# Mutating a minibinder against an acyl-CoA dehydrogenase/oxidase domain

The target was an acyl-CoA dehydrogenase/oxidase C-terminal domain-containing protein from Alphaproteobacteria.

Target sequence: MDRTRPVTDISFDNVPAQRLDAANQPLAAARRVLDAGRVLLAADTLGAAQRMLDRAVAFAKERVQFGRVIGSFQGVKYMLADCVTMLDPCRALVWYAAYAQDALPEEARLTACHAKAHLGDVGREVARITTEVHGGMGFTDLLGLHYWFKRISFNRQILGGPERCREEAAELQGWLAGA

Starting binder sequence: DEDDFRKFAKLMREVLRLVYEIPRNKKDSPKKIEKMKEILKKAAKYTMENFDDDEEVIKLFEKFLQ

The two are predicted to dock like this:
């Protein structure tokens, strides 16, 4: 199979960028609003995950098993520390993405994709871990967490899940990195 | 509050519907885009309880949507 195309006959410098822009102007404007929506969903997920972590920490300080509060056991400490470690960088990621929507339009789509994808993964994992911290308490202790779990799940799926957002980010980086 | 989540989810589904419609029917696209912005402004109000630790992000978001 010949991989050579007659690309030199038609310099890609001759493809009019303004024609592509003109055909996509309403779509580009809608795209910017979509990107902002993705940042909002990431921010909402960060807040929900932080609420679940706060609840799990409070629970671990109050619940006694085996003669001491469960937060004193290394397994529970490590679970909660992992959540803190995962969430700590997310605040800066969401802040930068929100800032870029107005101030750095050329980074707006990429940062929105990164925030949406990363918060989708981190939010789901924090929700899983914090629920597991409560999991030895029976069904009724989980009802308070169900609200935030539902919210994180919804935010993960709508306007593109983590996999789709990563695919878009990779495409954008391939264009910028000079494929 | 579960009621706030329902309102948030309804608003975000409407944004999704408009995102889907614009490339398939470009008639009234500027009006649809302005509607998307209004819906996001409303949706942002229902995130305040879950994102109360960082009002700066919400302020940046509202500035962009003005």
């Amino acid at each position: 199979m010949d991989r050579t195309r007659p690309v030199t006959d038609i310099s890609f410098d001759n493809v009019p960028a303004q024609r592509l822009d003109a055909a996509n102007q309403p779509l580009a404007a809608a795209r910017r609003v979509l990107d902002a929506g993705r940042v909002l969903l990431a921010a909402d997920t960060l807040g929900a995950a932080q609420r679940m972590l706060d609840r799990a920490v409070a629970f671990a300080k109050e619940r006694v098993q085996f003669g001491r509060v469960i937060g004193s056991f290394q397994g529970v400490k490590y679970m909660l520390a992992d959540c803190v470690t995962m969430l700590d960088p997310c605040r800066a990621l969401v802040w930068y993405a929100a800032y870029a929507q107005d101030a750095l339009p050329e980074e707006a789509r990429l940062t929105a994709c990164h925030a949406k994808a990363h918060l989708g993964d981190v939010g789901r994992e924090v929700a899983r871990i914090t629920t597991e911290v409560h999991g030895g308490m029976g069904f009724t202790d989980l009802l308070g967490l169900h609200y935030w779990f539902k919210r994180i799940s919804f935010n993960r799926q709508i306007l593109g899940g983590p996999e789709r957002c990563r695919e878009e980010a990779a495409e954008l980086q391939g264009w910028l990195a000079g494929a | 509050d579960e009621d706030d989540f329902r309102k948030f989810a309804k608003l975000m589904r409407e944004v999704l519907r408009l995102v889907y419609e614009i490339p398939r029917n470009k008639k009234d696209s500027p009006k649809k885009i302005e509607k998307m912005k209004e819906i996001l402004k409303k949706a942002a109000k229902y995130t305040m309880e879950n994102f109360d630790d960082d009002e700066e992000v919400i302020k940046l978001f509202e500035k962009f949507l003005q």

All structures and binding outcomes here were predicted by computation, and none was measured in an experiment.

## Step 1: A44D

A44D, in the binder's second helix, was predicted to weaken binding. The alanine had rested against the target's L40, and the aspartate stayed there. A carboxylate beside a leucine probably gives up water without finding a polar partner. The starting design was kept.

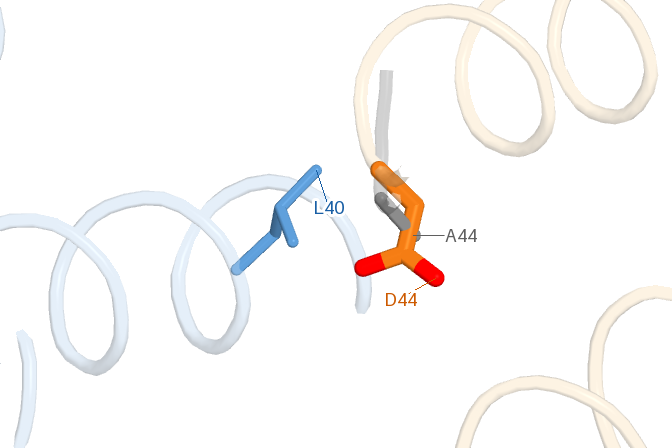
A44D beside the target's L40, with the old side chain in gray, the new one in orange and the target in blue. Throughout, dashed lines are the polar contacts of just the one model drawn; the text follows the consensus of the predictions, so the two can differ.

## Step 2: L40P, F51W and V57I

Together, L40P, F51W and V57I sent computed binding down. In the binder's second helix, proline kept the leucine's contacts with target V33 and A36 but lost G37. The loop tryptophan held target L46 but lost A43, while the isoleucine stayed on target W95. Proline disrupts helices, making it a plausible culprit, but its effect was not isolated.

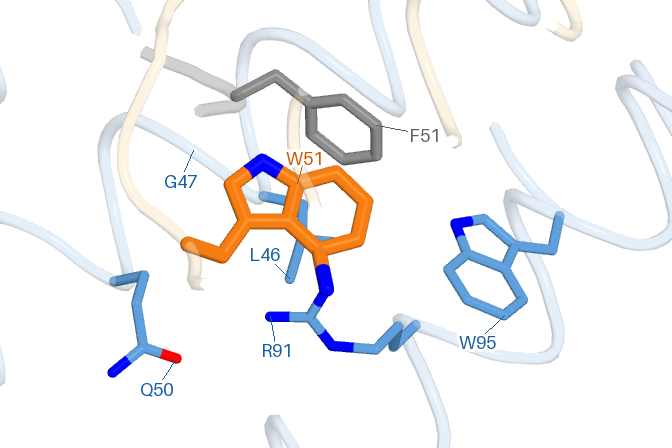
F51W near target L46, G47, Q50, R91 and W95, with the old binder laid onto the new pose.

## Step 3: L60V

L60V, in the third helix, was predicted to be harmless. Valine kept the leucine's contacts with target A98 and Y99 and also touched W95, so a smaller hydrophobic residue apparently sufficed. With no clear gain, leucine stayed.

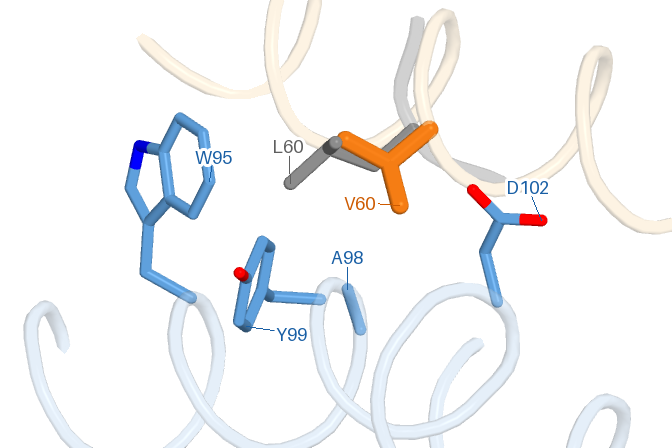
L60V among target W95, A98, Y99 and D102.

## Step 4: I22F

The first-helix mutation I22F was predicted to impair binding. Isoleucine had packed against target A30, and phenylalanine reached both A30 and P26. The ring may have fitted awkwardly, but the contacts alone did not explain the loss.

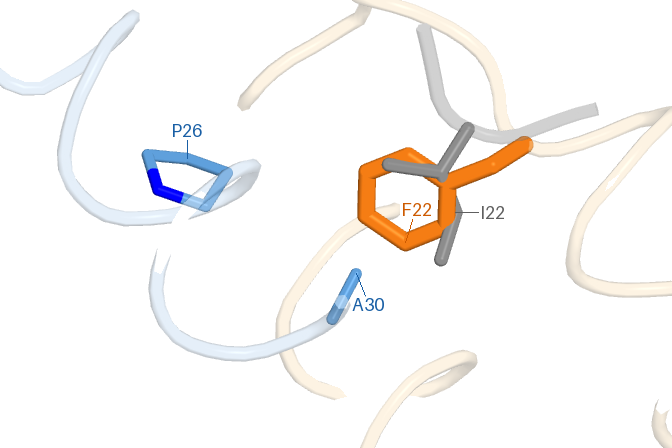
I22F beside target P26 and A30.

## Step 5: A43S

Computed binding fell with A43S. Both alanine and serine only grazed the target's L40, so the interface offered no clear reason. Serine is less favorable in helices and may have loosened the binder's second helix.

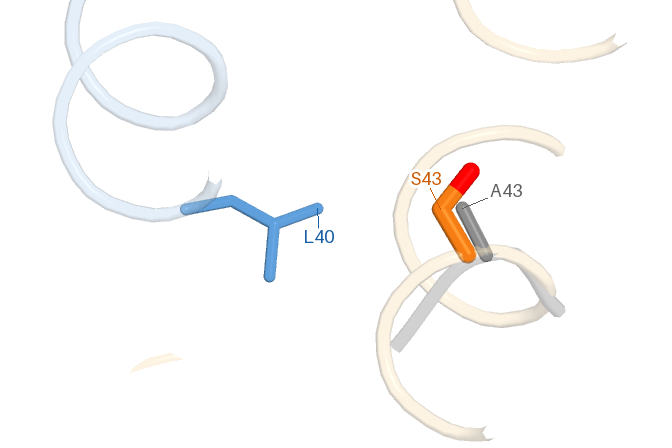
A43S near the target's L40.

## Step 6: K37R, F51L and F61W

The combination of K37R, F51L and F61W was predicted to destabilize the complex. Arginine lay against target V33 as lysine had. Tryptophan kept the phenylalanine's contacts with target A36 and L40 and added V39 and A98. The loop leucine, however, lost target A43 and L46 and found no lasting replacement. That loss may have outweighed the tryptophan's wider reach, though the mutations could not be judged separately.

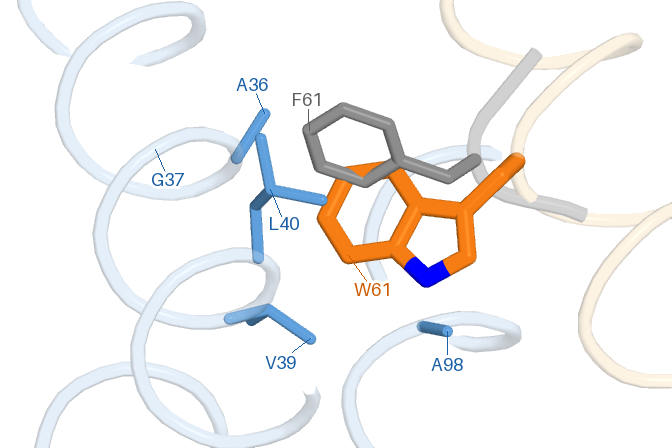
F61W among target A36, G37, V39, L40 and A98.

## Step 7: A9L

A9L was predicted to weaken binding severely. The alanine, in the first helix, had packed against target F154, as did binder F5, M12 and R13. With leucine, no reliable placement of the binder emerged. The likely reading is that this close approach left room only for a small side chain.

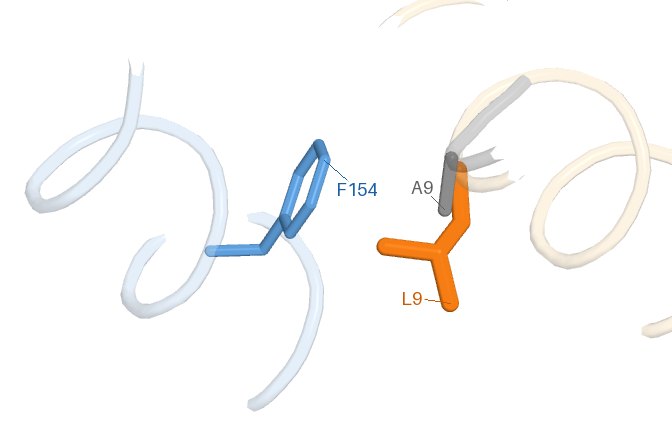
A9L beside target F154.

## Step 8: A9E, M12R and F64H

With A9E, M12R and F64H, computed binding dropped steeply, and the docking was again too uncertain to read. Binder A9 had touched target F154, M12 had covered L41 and F154, and F64 had lain against R32, A36, Q101 and D102. Putting charges against the hydrophobic F154 patch was probably costly, and position 9 was enlarged again, but no single mutation could be blamed.

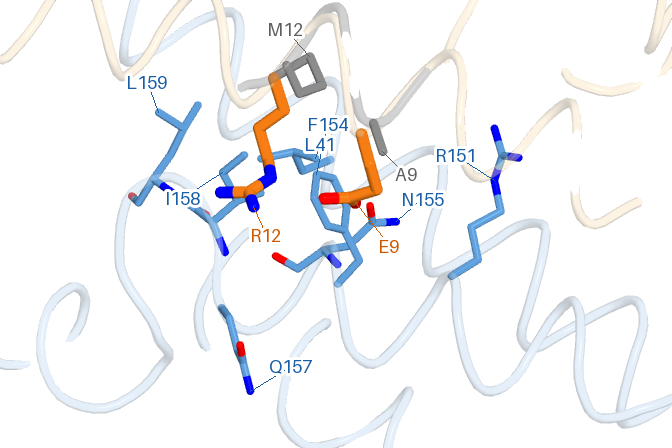
M12R and A9E laid onto the earlier design's pose, near target L41, R151, F154, N155, I158 and L159.

## Step 9: E56F

E56F was predicted to strengthen binding. The glutamate, in the third helix, had made no lasting contact with the target, whereas phenylalanine packed against target W95. Pairing these aromatic side chains presumably buried enough nonpolar surface to offset losses elsewhere, including the backbone hydrogen bond from binder Y46 to target R151. This became the best design so far.

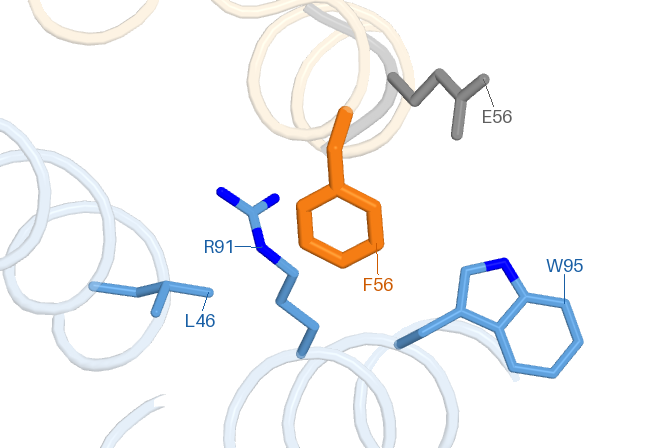
E56F near target L46, R91 and W95, with the old binder laid onto the new pose.

## Step 10: D1G, P23E and F51Y

Added to E56F, the mutations D1G, P23E and F51Y raised computed binding further. Glycine preserved the backbone hydrogen bond to target Y147, and glutamate only brushed target L27, where proline had packed.

Binder F51 had by now settled against target G47, A48 and W148. Tyrosine kept those contacts, packed against target D44 and R51, and hydrogen-bonded to the D44 side chain and the backbone of D44 and A48. Binder D4 also gained a hydrogen bond to target Y147 and a salt bridge with R151. The tyrosine hydroxyl seemed well suited to this partly polar site, although its contribution was not isolated. All three mutations were carried forward.

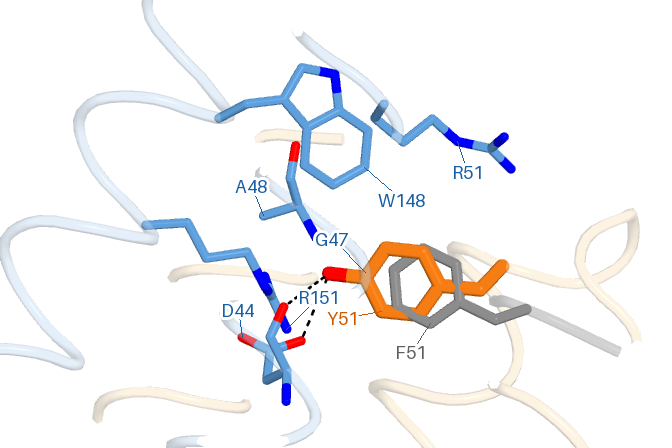
F51Y among target D44, G47, A48, R51, W148 and R151.

## Step 11: K63I

K63I, in the third helix, was predicted to be very harmful. In the best design so far, the lysine lay against target W95, but isoleucine found no stable contact. The binder shifted, its D4 lost target Y147 and R151, and its T47 lost a hydrogen bond to R151. A short, β-branched side chain may have lacked the reach this position needed.

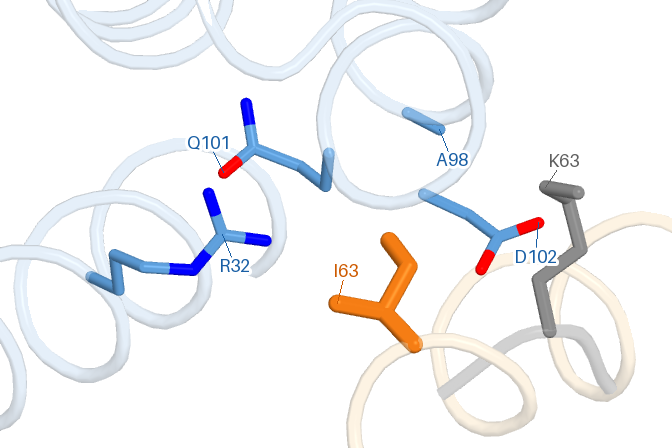
K63I near target R32, A98, Q101 and D102, with the old binder laid onto the new pose.

## Step 12: F5Y, D53E and F56M

F5Y, D53E and F56M were jointly predicted to impair binding. Tyrosine kept target K150 and R151 but lost the phenylalanine's contacts with Y147 and F154. The salt bridge from binder position 53 moved from target R51 to R91. Methionine retained target W95 but gave up L46 and R91, which F56 had also covered. The binder moved, and its E2 and D4 lost their salt bridges. Poorer packing at either aromatic position could have contributed.

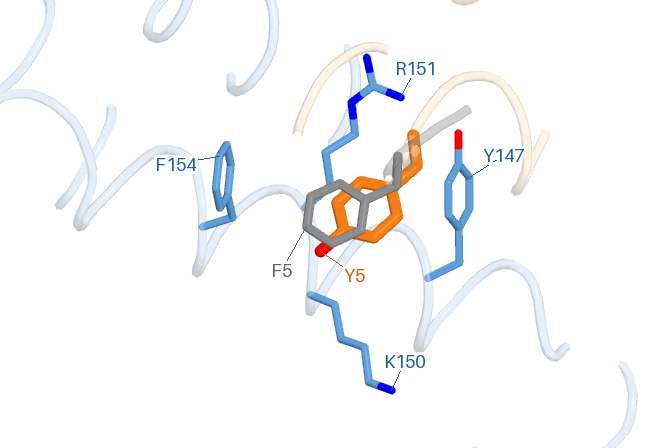
F5Y beside target Y147, K150, R151 and F154.

## Step 13: K10Q, A43S and D54T

Computed binding went down with K10Q, A43S and D54T. Binder position 10 had no persistent target contact before or after, and position 43 still only grazed target L40. Threonine lost the aspartate's salt bridge with target R91, although binder D53 took over that partner. The binder shifted, and its D4 again let go of target Y147 and R151. A43S had been unfavorable alone, so the loss need not have come from D54T.

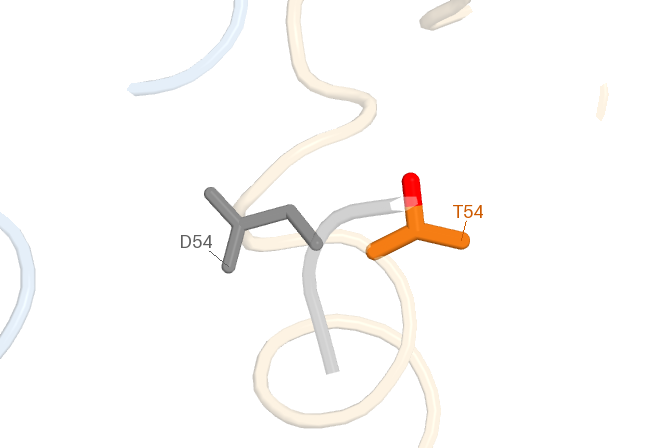
D54T, with the old binder laid onto the new pose and no target residue close enough to draw.

## Step 14: L60V

Tried on the best design so far, L60V again left computed binding essentially unchanged. Leucine now touched target A43, V94 and W95, while valine kept only V94. The extra packing apparently mattered little, and leucine was retained.

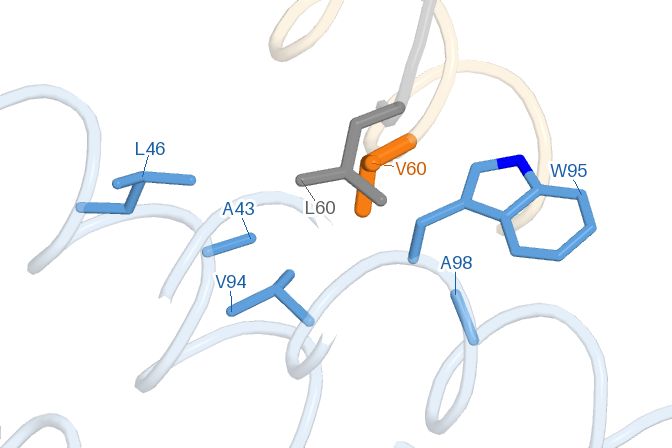
L60V among target A43, L46, V94, W95 and A98.

## Step 15: F61A

F61A was predicted to stabilize the complex. The third-helix phenylalanine had packed against target L40, A43 and D44, and alanine made no lasting contact at all. Elsewhere, binder I22 and S29 gained target P26, and binder K26 gained L27, while some contacts were lost, including the salt bridge from binder D54 to target R91. Removing a bulky ring beside the target's charged D44 may have let the binder seat better. The mutation was carried forward.

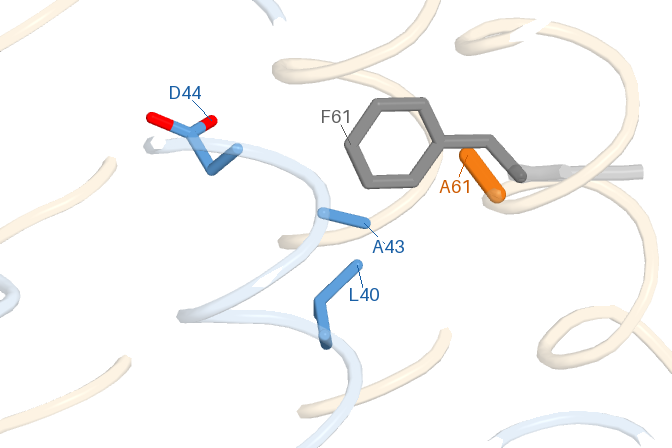
F61A near target L40, A43 and D44.

## Step 16: K63F

K63F made no appreciable difference to predicted binding. Lysine now touched target A98, and phenylalanine covered W95, A98 and Y99. The positive charge therefore seemed dispensable, which suggested that isoleucine's earlier problem was shape or reach. Lysine stayed.

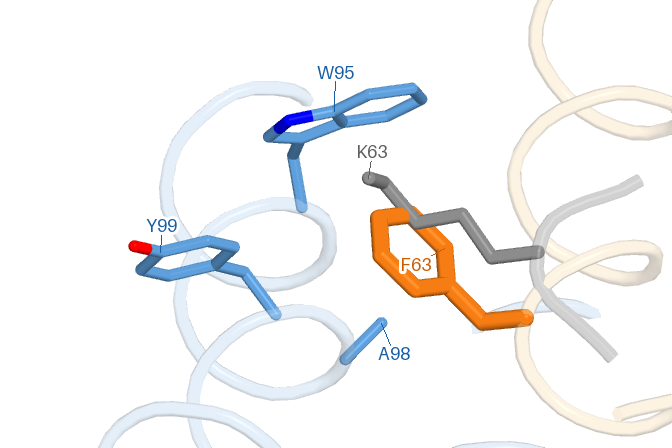
K63F beside target W95, A98 and Y99.

## Step 17: L40R, T47S and D54E

L40R, T47S and D54E were predicted to destabilize the complex greatly, and no trustworthy binding arrangement was found. Binder L40 had packed against target V33, A36 and G37, T47 had hydrogen-bonded to target D44, and D54 had been only at the fringe of the interface. Arginine on a nonpolar helix face was the likeliest cause, though it was not tested alone.

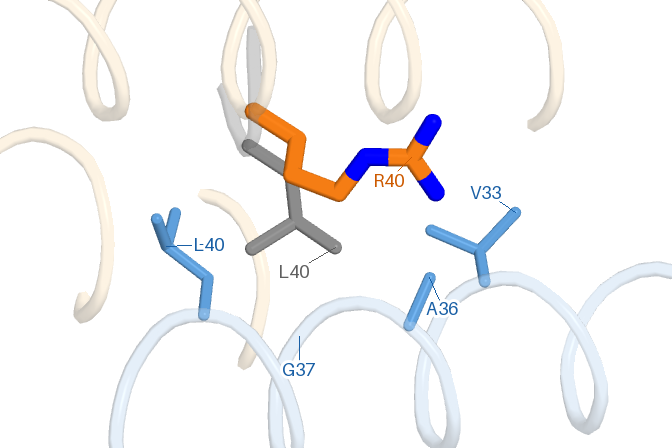
L40R beside target V33, A36, G37 and L40.

## The resulting design

The best design overall came from step 15 and carried D1G, P23E, F51Y, E56F and F61A. Its predicted binding was far stronger than that of the start, and its interface was modelled with confidence.

Final binder sequence: GEDDFRKFAKLMREVLRLVYEIERNKKDSPKKIEKMKEILKKAAKYTMENYDDDEFVIKLAEKFLQ

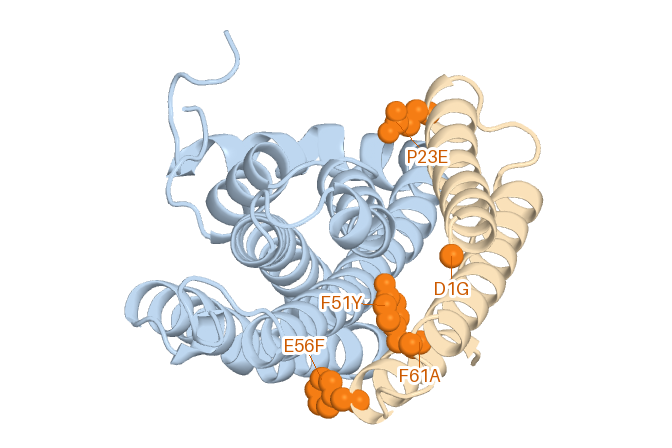
The final complex, with the target in pale blue, the binder in pale orange and side chains that differ from the start as orange spheres.

## What this target wants from a binder

The predictions favored hydrophobic packing in three areas. In the binder's first helix, F5, A9 and M12 gathered around target F154, with F8 on L41 and L16 on I158 and L159. In the second, binder M36 and L40 lay against target V33, and A44 met target L40. In the third, binder F56, L60 and F64 covered target L46, V94, W95 and V39. An aromatic residue was favored at position 56, while position 60 accepted leucine or valine, and position 63 lysine or phenylalanine.

Polar groups were favored where they had partners. Binder Y51 and T47 hydrogen-bonded to target D44, and binder E2, D4 and D53 formed salt bridges with target K150, R151 and R51, respectively.

The predictions argued for keeping alanine at binder positions 9, 43 and 44, and against phenylalanine at 22 or isoleucine at 63. Less directly, they discouraged charges at 12 and 40 and proline at 40. More contact was not always better: at position 61, an alanine that stayed clear of the target was favored over a phenylalanine that packed against it.